The target was a low molecular weight phosphatase family protein from Vibrio.

Target sequence: MYKVLFVCRHNAGRSVIAESLAQHYLPNNRFSIASGGVEPSGNINPLVKSYLEDNQLPIPHHHAHSWDERIAFEPDIVVTLCDSLQGEPTPKWMANGIRVSWQIEAFPTGYHANKNSLYQHAESVANTLKPRILRMDELLVDGLPSGLITDYMANLNH

Starting binder sequence: QLEFLEDNEDIVAYIVLLADLDAEEILRKLYERFPHQLTESQWDEVEEYIRRFLEARAAARASQ

Here is the predicted structure of the unmutated complex.
Amino acid sequence: MYKVLFVCRHNAGRSVIAESLAQHYLPNNRFSIASGGVEPSGNINPLVKSYLEDNQLPIPHHHAHSWDERIAFEPDIVVTLCDSLQGEPTPKWMANGIRVSWQIEAFPTGYHANKNSLYQHAESVANTLKPRILRMDELLVDGLPSGLITDYMANLNH
Amino acid sequence: QLEFLEDNEDIVAYIVLLADLDAEEILRKLYERFPHQLTESQWDEVEEYIRRFLEARAAARASQ
């Protein structure tokens, strides 16, 4: 059983899409999936929720969760999804897990953002993440040493 | 001036969804949705963001 935690800053967009895709496509007898944020912001991005609903993907939770709420989850693999987490201190409870970075572009925040551009960004995030998540099922066989898990997961950041 | 909004993309998404309302109504609905998320000075920056956002939106619609 691989326990995978997807992390972004707010747990309202990118990490929610990752969790949704992973819950939908990965076998639940081999993978357990959660998400969290370093600074959780209350609620799921409503255009992310709309995207997931339109594509019949699960809505993993209704509000953002701190990654500290995931201590009892005991993740084996932590995937960070945004550049703004560079230099963020790793909590002590994550010391035994593997940490890898998948760089996913943030949602637009300029004055010209609109419903279409935000929705299209959610789709772009999902299209980037889906092939990586499908490859996790193929690559993460039982009994891998942590060094190989790290290499496989890091190589999916393409 | 708006750097904290790059880390608060869900607030921006909500402003986009509420864009047909005036600035005071948008701000009031954001307070209801995120009641303890931001400091008073950050809420002042959100109000200024909303006004500039609505101006840009109005300008874009007028050019069509």
């Amino acid at each position: 059983m691989y326990k995978v935690l997807f992390v972004c800053r707010h747990n309202a967009g990118r990490s929610v899409i990752a969790e949704s895709l992973a819950q939908h496509y990965l076998p639940n007898n081999r993978f357990s999936i959660a998400s969290g944020g370093v600074e959780p912001s209350g609620n799921i991005n409503p255009l992310v929720k709309s995207y997931l609903e339109d594509n019949q993907l699960p809505i993993p939770h209704h509000h953002a969760h701190s990654w500290d709420e995931r201590i009892a989850f005991e993740p084996d693999i932590v995937v960070t999804l945004c550049d703004s987490l560079q230099g963020e201190p790793t909590p002590k409870w994550m010391a035994n897990g593997i940490r890898v970075s998948w760089q996913i572009e943030a949602f637009p925040t300029g004055y010209h953002a609109n419903k279409n551009s935000l929705y299209q960004h959610a789709e772009s995030v999902a299209n980037t993440l889906k092939p990586r998540i499908l490859r996790m099922d193929e690559l993460l066989v039982d009994g891998l040493p942590s060094g190989l898990i790290t290499d496989y997961m890091a190589n999916l950041n393409h | 001036q708006l750097e904290f909004l790059e880390d608060n993309e869900d607030i921006v998404a909500y402003i986009v969804l509420l864009a047909d309302l005036d600035a005071e109504e948008i701000l009031r609905k954001l307070y209801e949705r995120f009641p303890h998320q931001l400091t008073e000075s950050q809420w002042d920056e959100v109000e200024e963001y909303i006004r500039r956002f609505l101006e840009a939106r109005a300008a874009a619609r007028a050019s069509q």

All structures here were modeled, and every effect on binding is a prediction rather than a measurement.

Under the binder edits Val12Phe and Gln37His, predicted binding was worse. Neither this variant nor the starting design had a reliable pose, so no contact could explain the drop. The starting design remained the reference, the best design so far.

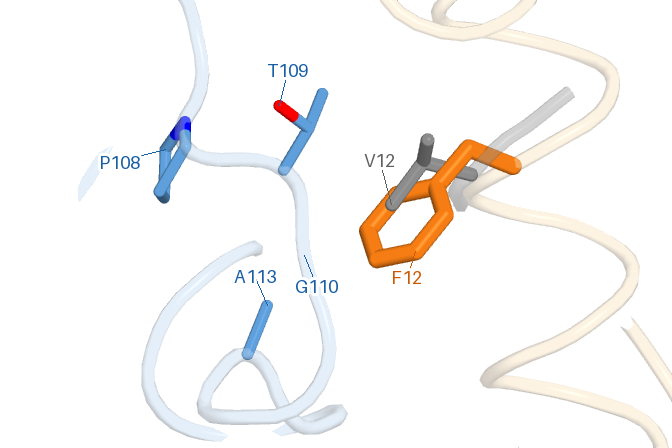
Val12Phe near target Pro108, Thr109, Gly110 and Ala113, with the old side chain gray, the new one orange and target residues blue. In every panel, a dashed line is a polar contact in that particular model; a bond that most other predictions lack is treated as absent in the text.

Leu17Arg with Ala56Ser sent predicted affinity down. Both edits made nonpolar helix positions polar, but the placement stayed too uncertain to show why that mattered.

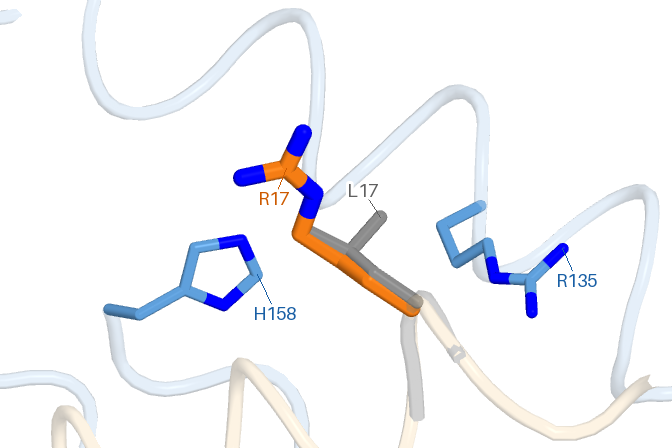
Leu17Arg with target Arg135 and His158, the old binder overlaid on the new pose.

Val16Gln and Tyr49Thr together hurt predicted binding. They removed a hydrophobic side chain from the second helix and an aromatic ring from the fourth, and again no dependable pose emerged.

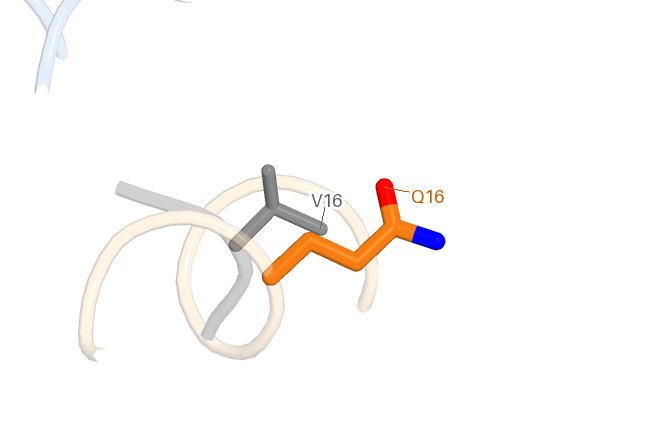
Val16Gln, with the old binder overlaid on the new pose and no target residue close enough to draw.

With Asp7Asn and Glu9Asn, the binder's modeled hold on the target loosened. Two negative charges gave way to neutral amides, though the unsettled model could not tie the loss to either.

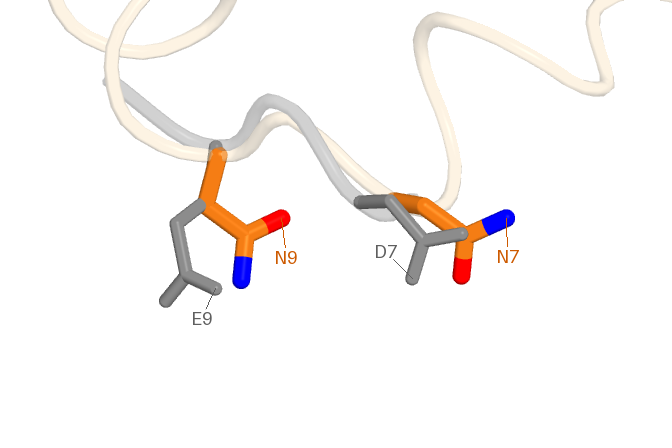
Asp7Asn and Glu9Asn, with the old binder overlaid on the new pose and no target residue within drawing range.

Under Leu17Phe and Arg52Ser, binding was predicted to be worse. One helix gained a bulky ring and another lost a long, charged side chain, with no trustworthy contacts to interpret.

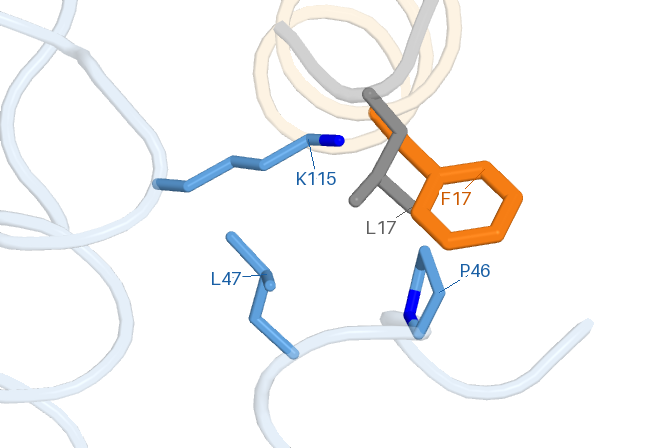
Leu17Phe near target Pro46, Leu47 and Lys115.

Gln37Leu left predicted affinity about flat. Making this loop residue hydrophobic did not settle the binder's placement, and the edit was set aside.

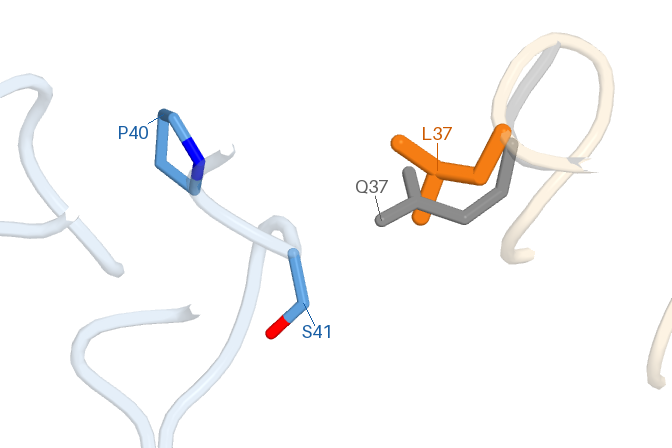
Gln37Leu near target Pro40 and Ser41, the old binder overlaid on the new pose.

Ala13Ile neither helped nor hurt predicted binding appreciably. The extra nonpolar bulk on the second helix left the pose unresolved.

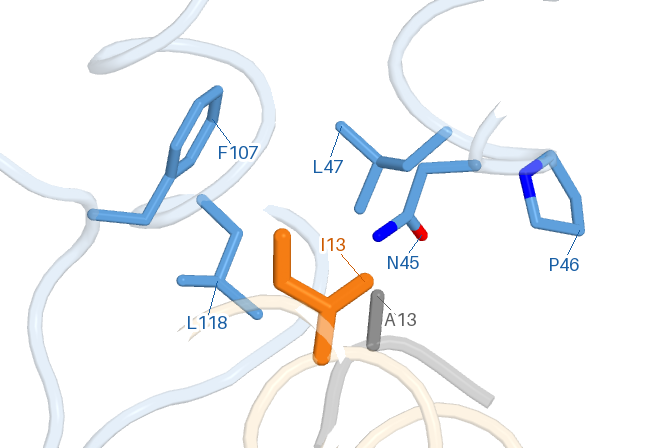
Ala13Ile near target Asn45, Pro46, Leu47, Phe107 and Leu118.

With Asp7His and Gln37Thr, the modeled hold was essentially unchanged. The binder still had no convincing position, and the starting design stayed the reference.

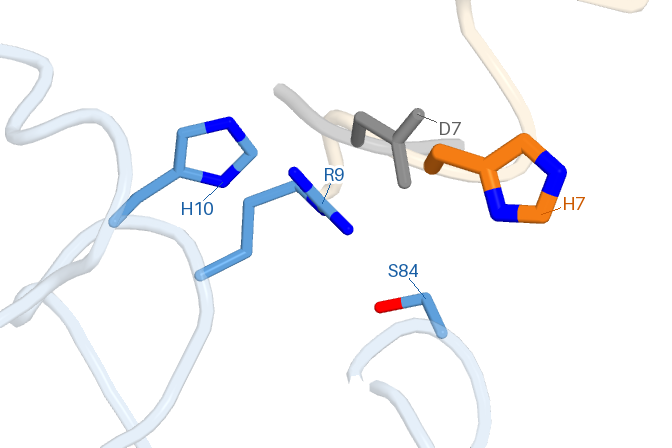
Asp7His near target Arg9, His10 and Ser84.

Under Leu5Met, predicted binding was better, and a credible pose appeared. Met5, on the binder's first helix, only grazed target Thr109, too little to explain the gain. Its flexible, unbranched side chain may have helped the helices settle. This variant became the reference.

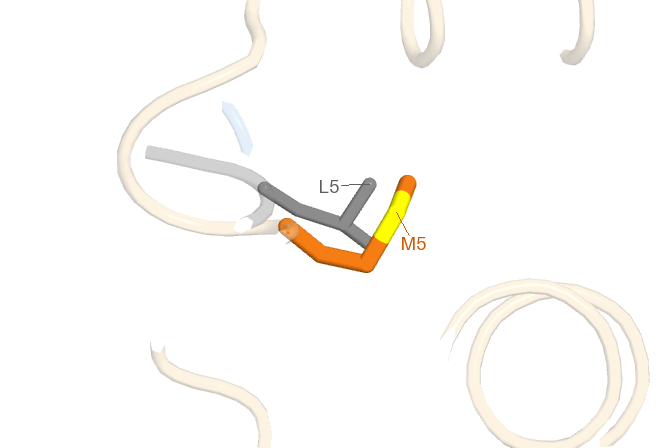
Leu5Met, with no target residue close enough to draw.

Leu2Pro with Phe53Trp lowered predicted affinity. In the reference, binder Leu2 and Phe53 both lay against Tyr111 on a target loop, whereas the variant lost its defined pose. Proline may have disturbed the first helix, or tryptophan may have crowded the tyrosine.

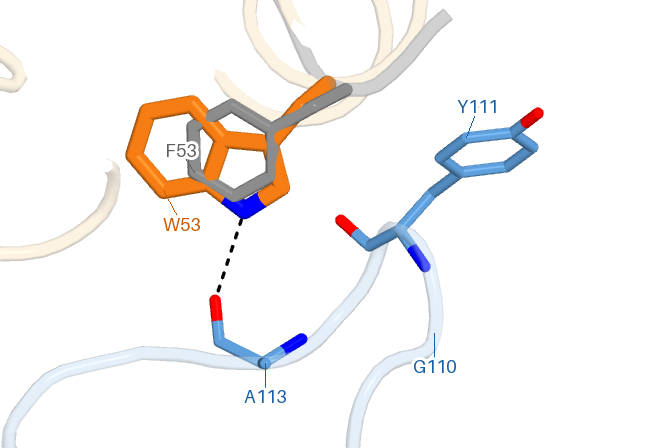
Phe53Trp near target Gly110, Tyr111 and Ala113.

Leu17Val and Arg57Gln helped predicted binding, and both were carried forward. The smaller Val17 kept contact with target Pro46 and Lys115 but gave up Leu47. Arg57 had lacked a steady partner, while Gln57 hydrogen-bonded to the backbone of target Tyr111 and Ala113. An amide suits exposed loop backbone, and these bonds may have outweighed the loss of a salt bridge between binder Asp7 and target Arg9.

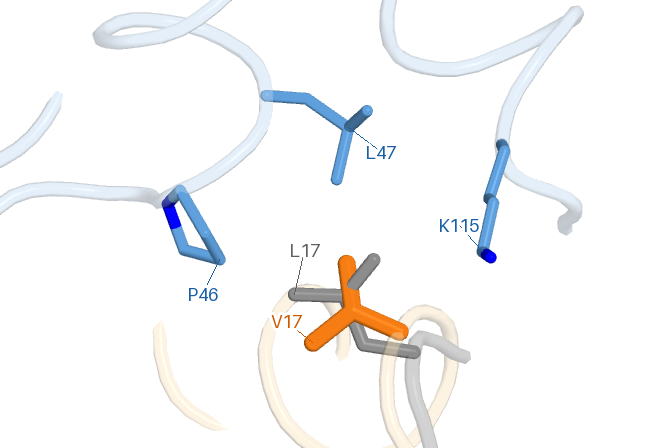
Leu17Val near target Pro46, Leu47 and Lys115.

With Val12Asp and Phe34Tyr, the modeled hold loosened sharply, and the pose became unreliable. Binder Val12 had rested on target Thr109, and Phe34 on target Ser41. Burying a charge in place of valine would be costly, although the added hydroxyl at position 34 could not be cleared of blame.

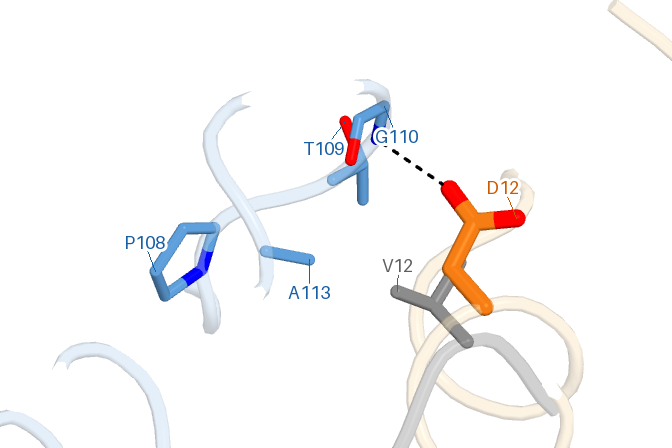
Val12Asp near target Pro108, Thr109, Gly110 and Ala113.

Under Gln1Pro and Gln42Glu, predicted binding was better, giving a new reference. Neither glutamine had made a steady contact; Pro1 just brushed target Tyr111, and Glu42 found no partner. Elsewhere, binder Leu2 gained packing on target Tyr111 and binder Gln37 on target Ser41, while hydrogen bonds from binder Arg33 and Arg52 to target Asn43 and Tyr111, respectively, were lost. The benefit may have been indirect, since the contacts gave no clear cause.

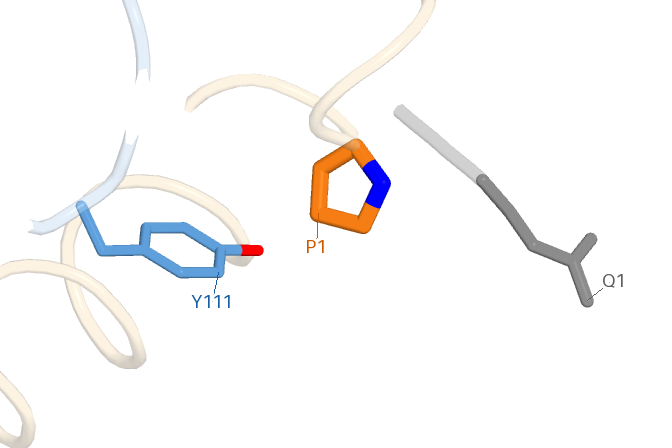
Gln1Pro near target Tyr111, the old binder overlaid on the new pose.

Gln37Arg with Ala56Val raised predicted affinity, and both edits were kept. Where Gln37 had leaned on target Ser41, the longer Arg37 reached target His10, packing against it and forming a hydrogen bond. Val56 retained alanine's contact with target Tyr111 and added His112. Binder Asp10 also met target His10, while binder Phe34 left target Ser41. Either edit could have supplied the gain by covering more surface.

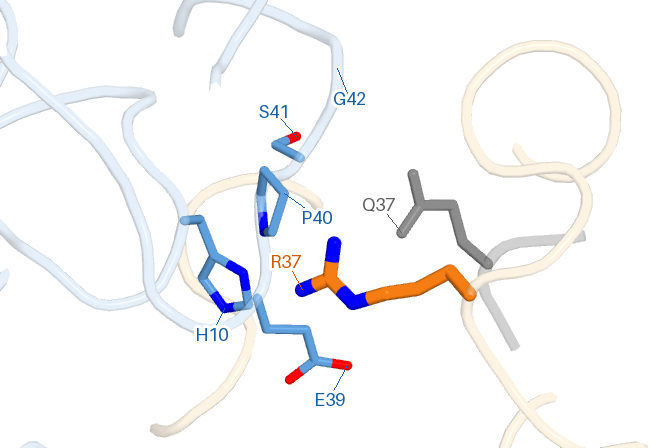
Gln37Arg near target His10, Glu39, Pro40, Ser41 and Gly42.

Tyr49His and Gln57Arg hurt predicted binding. His49 still packed on target Tyr111 and bonded to the backbone of Thr109, but lost tyrosine's bond to Gly110. Restoring Arg57 removed the bonds to the backbone of target Tyr111 and Ala113. A new contact between binder Asp10 and target Ala12 apparently could not compensate, which suggested that these backbone bonds mattered.

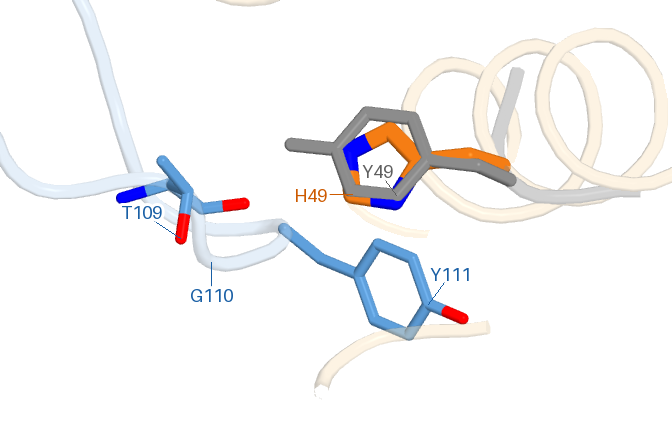
Tyr49His near target Thr109, Gly110 and Tyr111.

With Glu9Thr and Phe53His, the modeled hold loosened. Glu9 had formed a salt bridge with target Arg14, packed on Ala106 and Phe107, and bonded to the Phe107 backbone. The short, neutral Thr9 met only target Thr109. His53 stayed on target Tyr111 and added a bond to its backbone, making position 9 the likelier culprit. Binder Tyr49 gained packing on target Thr109, but binder Tyr14 lost its bond to target Ile44, and Arg37 its packing on target His10.

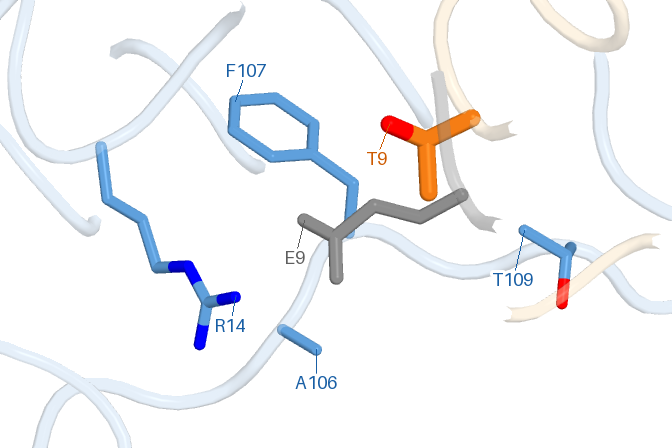
Glu9Thr near target Arg14, Ala106, Phe107 and Thr109.

Under Asp7Glu, predicted binding was largely unaffected, and the reference stood. A hydrogen bond from the binder's backbone to target His10 gave way to glancing contacts with target Arg9, His10 and Ser84. The longer acid evidently offered no net advantage.

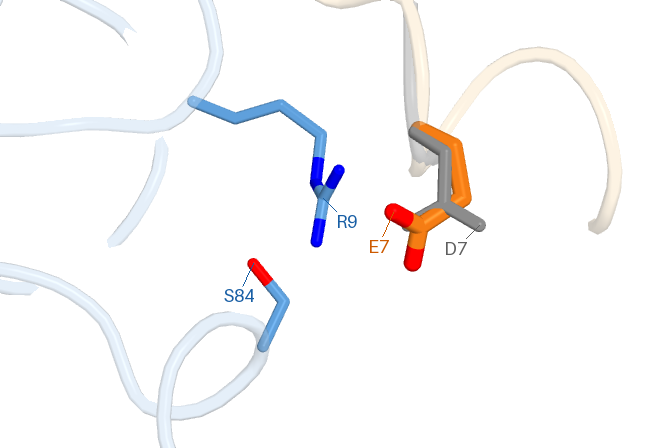
Asp7Glu near target Arg9 and Ser84.

Val12Gln with Phe53Glu sent predicted affinity far down. Polar side chains replaced the hydrophobic ones resting on target Thr109 and Tyr111, and no reliable pose remained. Every replacement of Val12, whether aromatic, acidic or amide, had fared worse, suggesting a snug nonpolar site, though each came with a second edit.

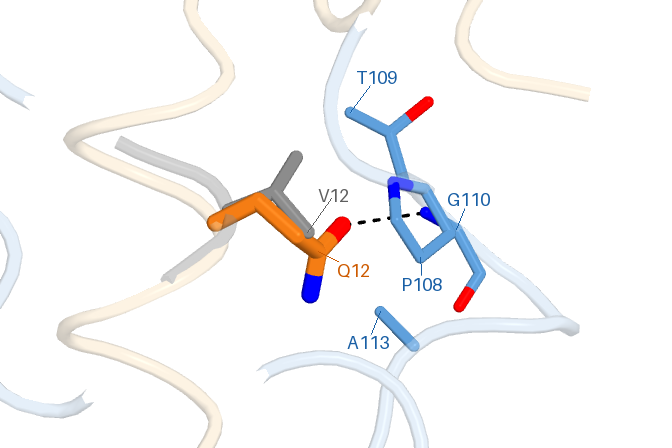
Val12Gln near target Pro108, Thr109, Gly110 and Ala113.

Val16Leu alone hurt predicted binding severely. Val16 had nestled against target Ala113, Asn114, Lys115 and Leu118, and leucine kept all but Lys115. Binder Phe34 and Arg37 gained contacts with target Ser41, while binder Tyr14 lost its packing on target Asn43. These distant changes suggested that the longer side chain shifted the binder, so shape seemed to matter here as well as hydrophobicity.

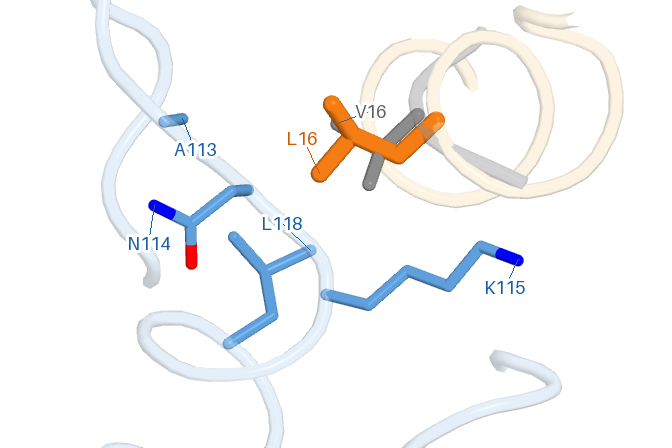
Val16Leu near target Ala113, Asn114, Lys115 and Leu118.

The best design carried Gln1Pro, Leu5Met, Leu17Val, Gln37Arg, Gln42Glu, Ala56Val and Arg57Gln. It had a confidently modeled interface and was predicted to bind far better than the start.

Final binder sequence: PLEFMEDNEDIVAYIVVLADLDAEEILRKLYERFPHRLTESEWDEVEEYIRRFLEVQAAARASQ

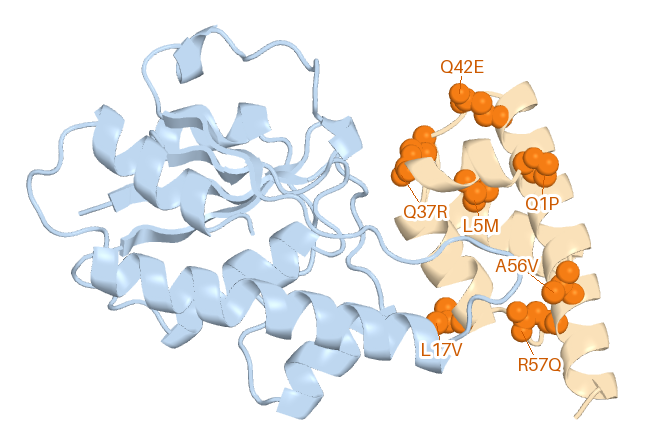
The final complex, with the target pale blue, the binder pale orange and side chains that differ from the start as orange spheres.

Overall, the predictions favored a binder that wrapped the target loop from Ala106 to Asn114. Target Tyr111 was surrounded by binder Leu2, Tyr49, Arg52, Phe53 and Val56, mostly nonpolar or aromatic side chains, while Tyr49 and Gln57 hydrogen-bonded to the loop's backbone. On the binder's second helix, compact valines were preferred at position 12 against target Thr109, at 16 against Ala113 to Lys115 and Leu118, and at 17 against Pro46 and Lys115.

The favored polar anchors were a long acid at binder position 9 for target Arg14 and an arginine at 37 for target His10. Binder Asp7, Asp10, Tyr14 and Arg33 added hydrogen bonds to target His10, Ser41, Ile44 and Asn43, respectively.

The predictions argued against larger or polar residues at binder positions 12 and 16, against replacing Phe53 or removing the charge at 9, and against giving up the backbone bonds from 49 and 57. Most of these cautions came from paired edits, and only the penalty for leucine at 16 was seen in isolation.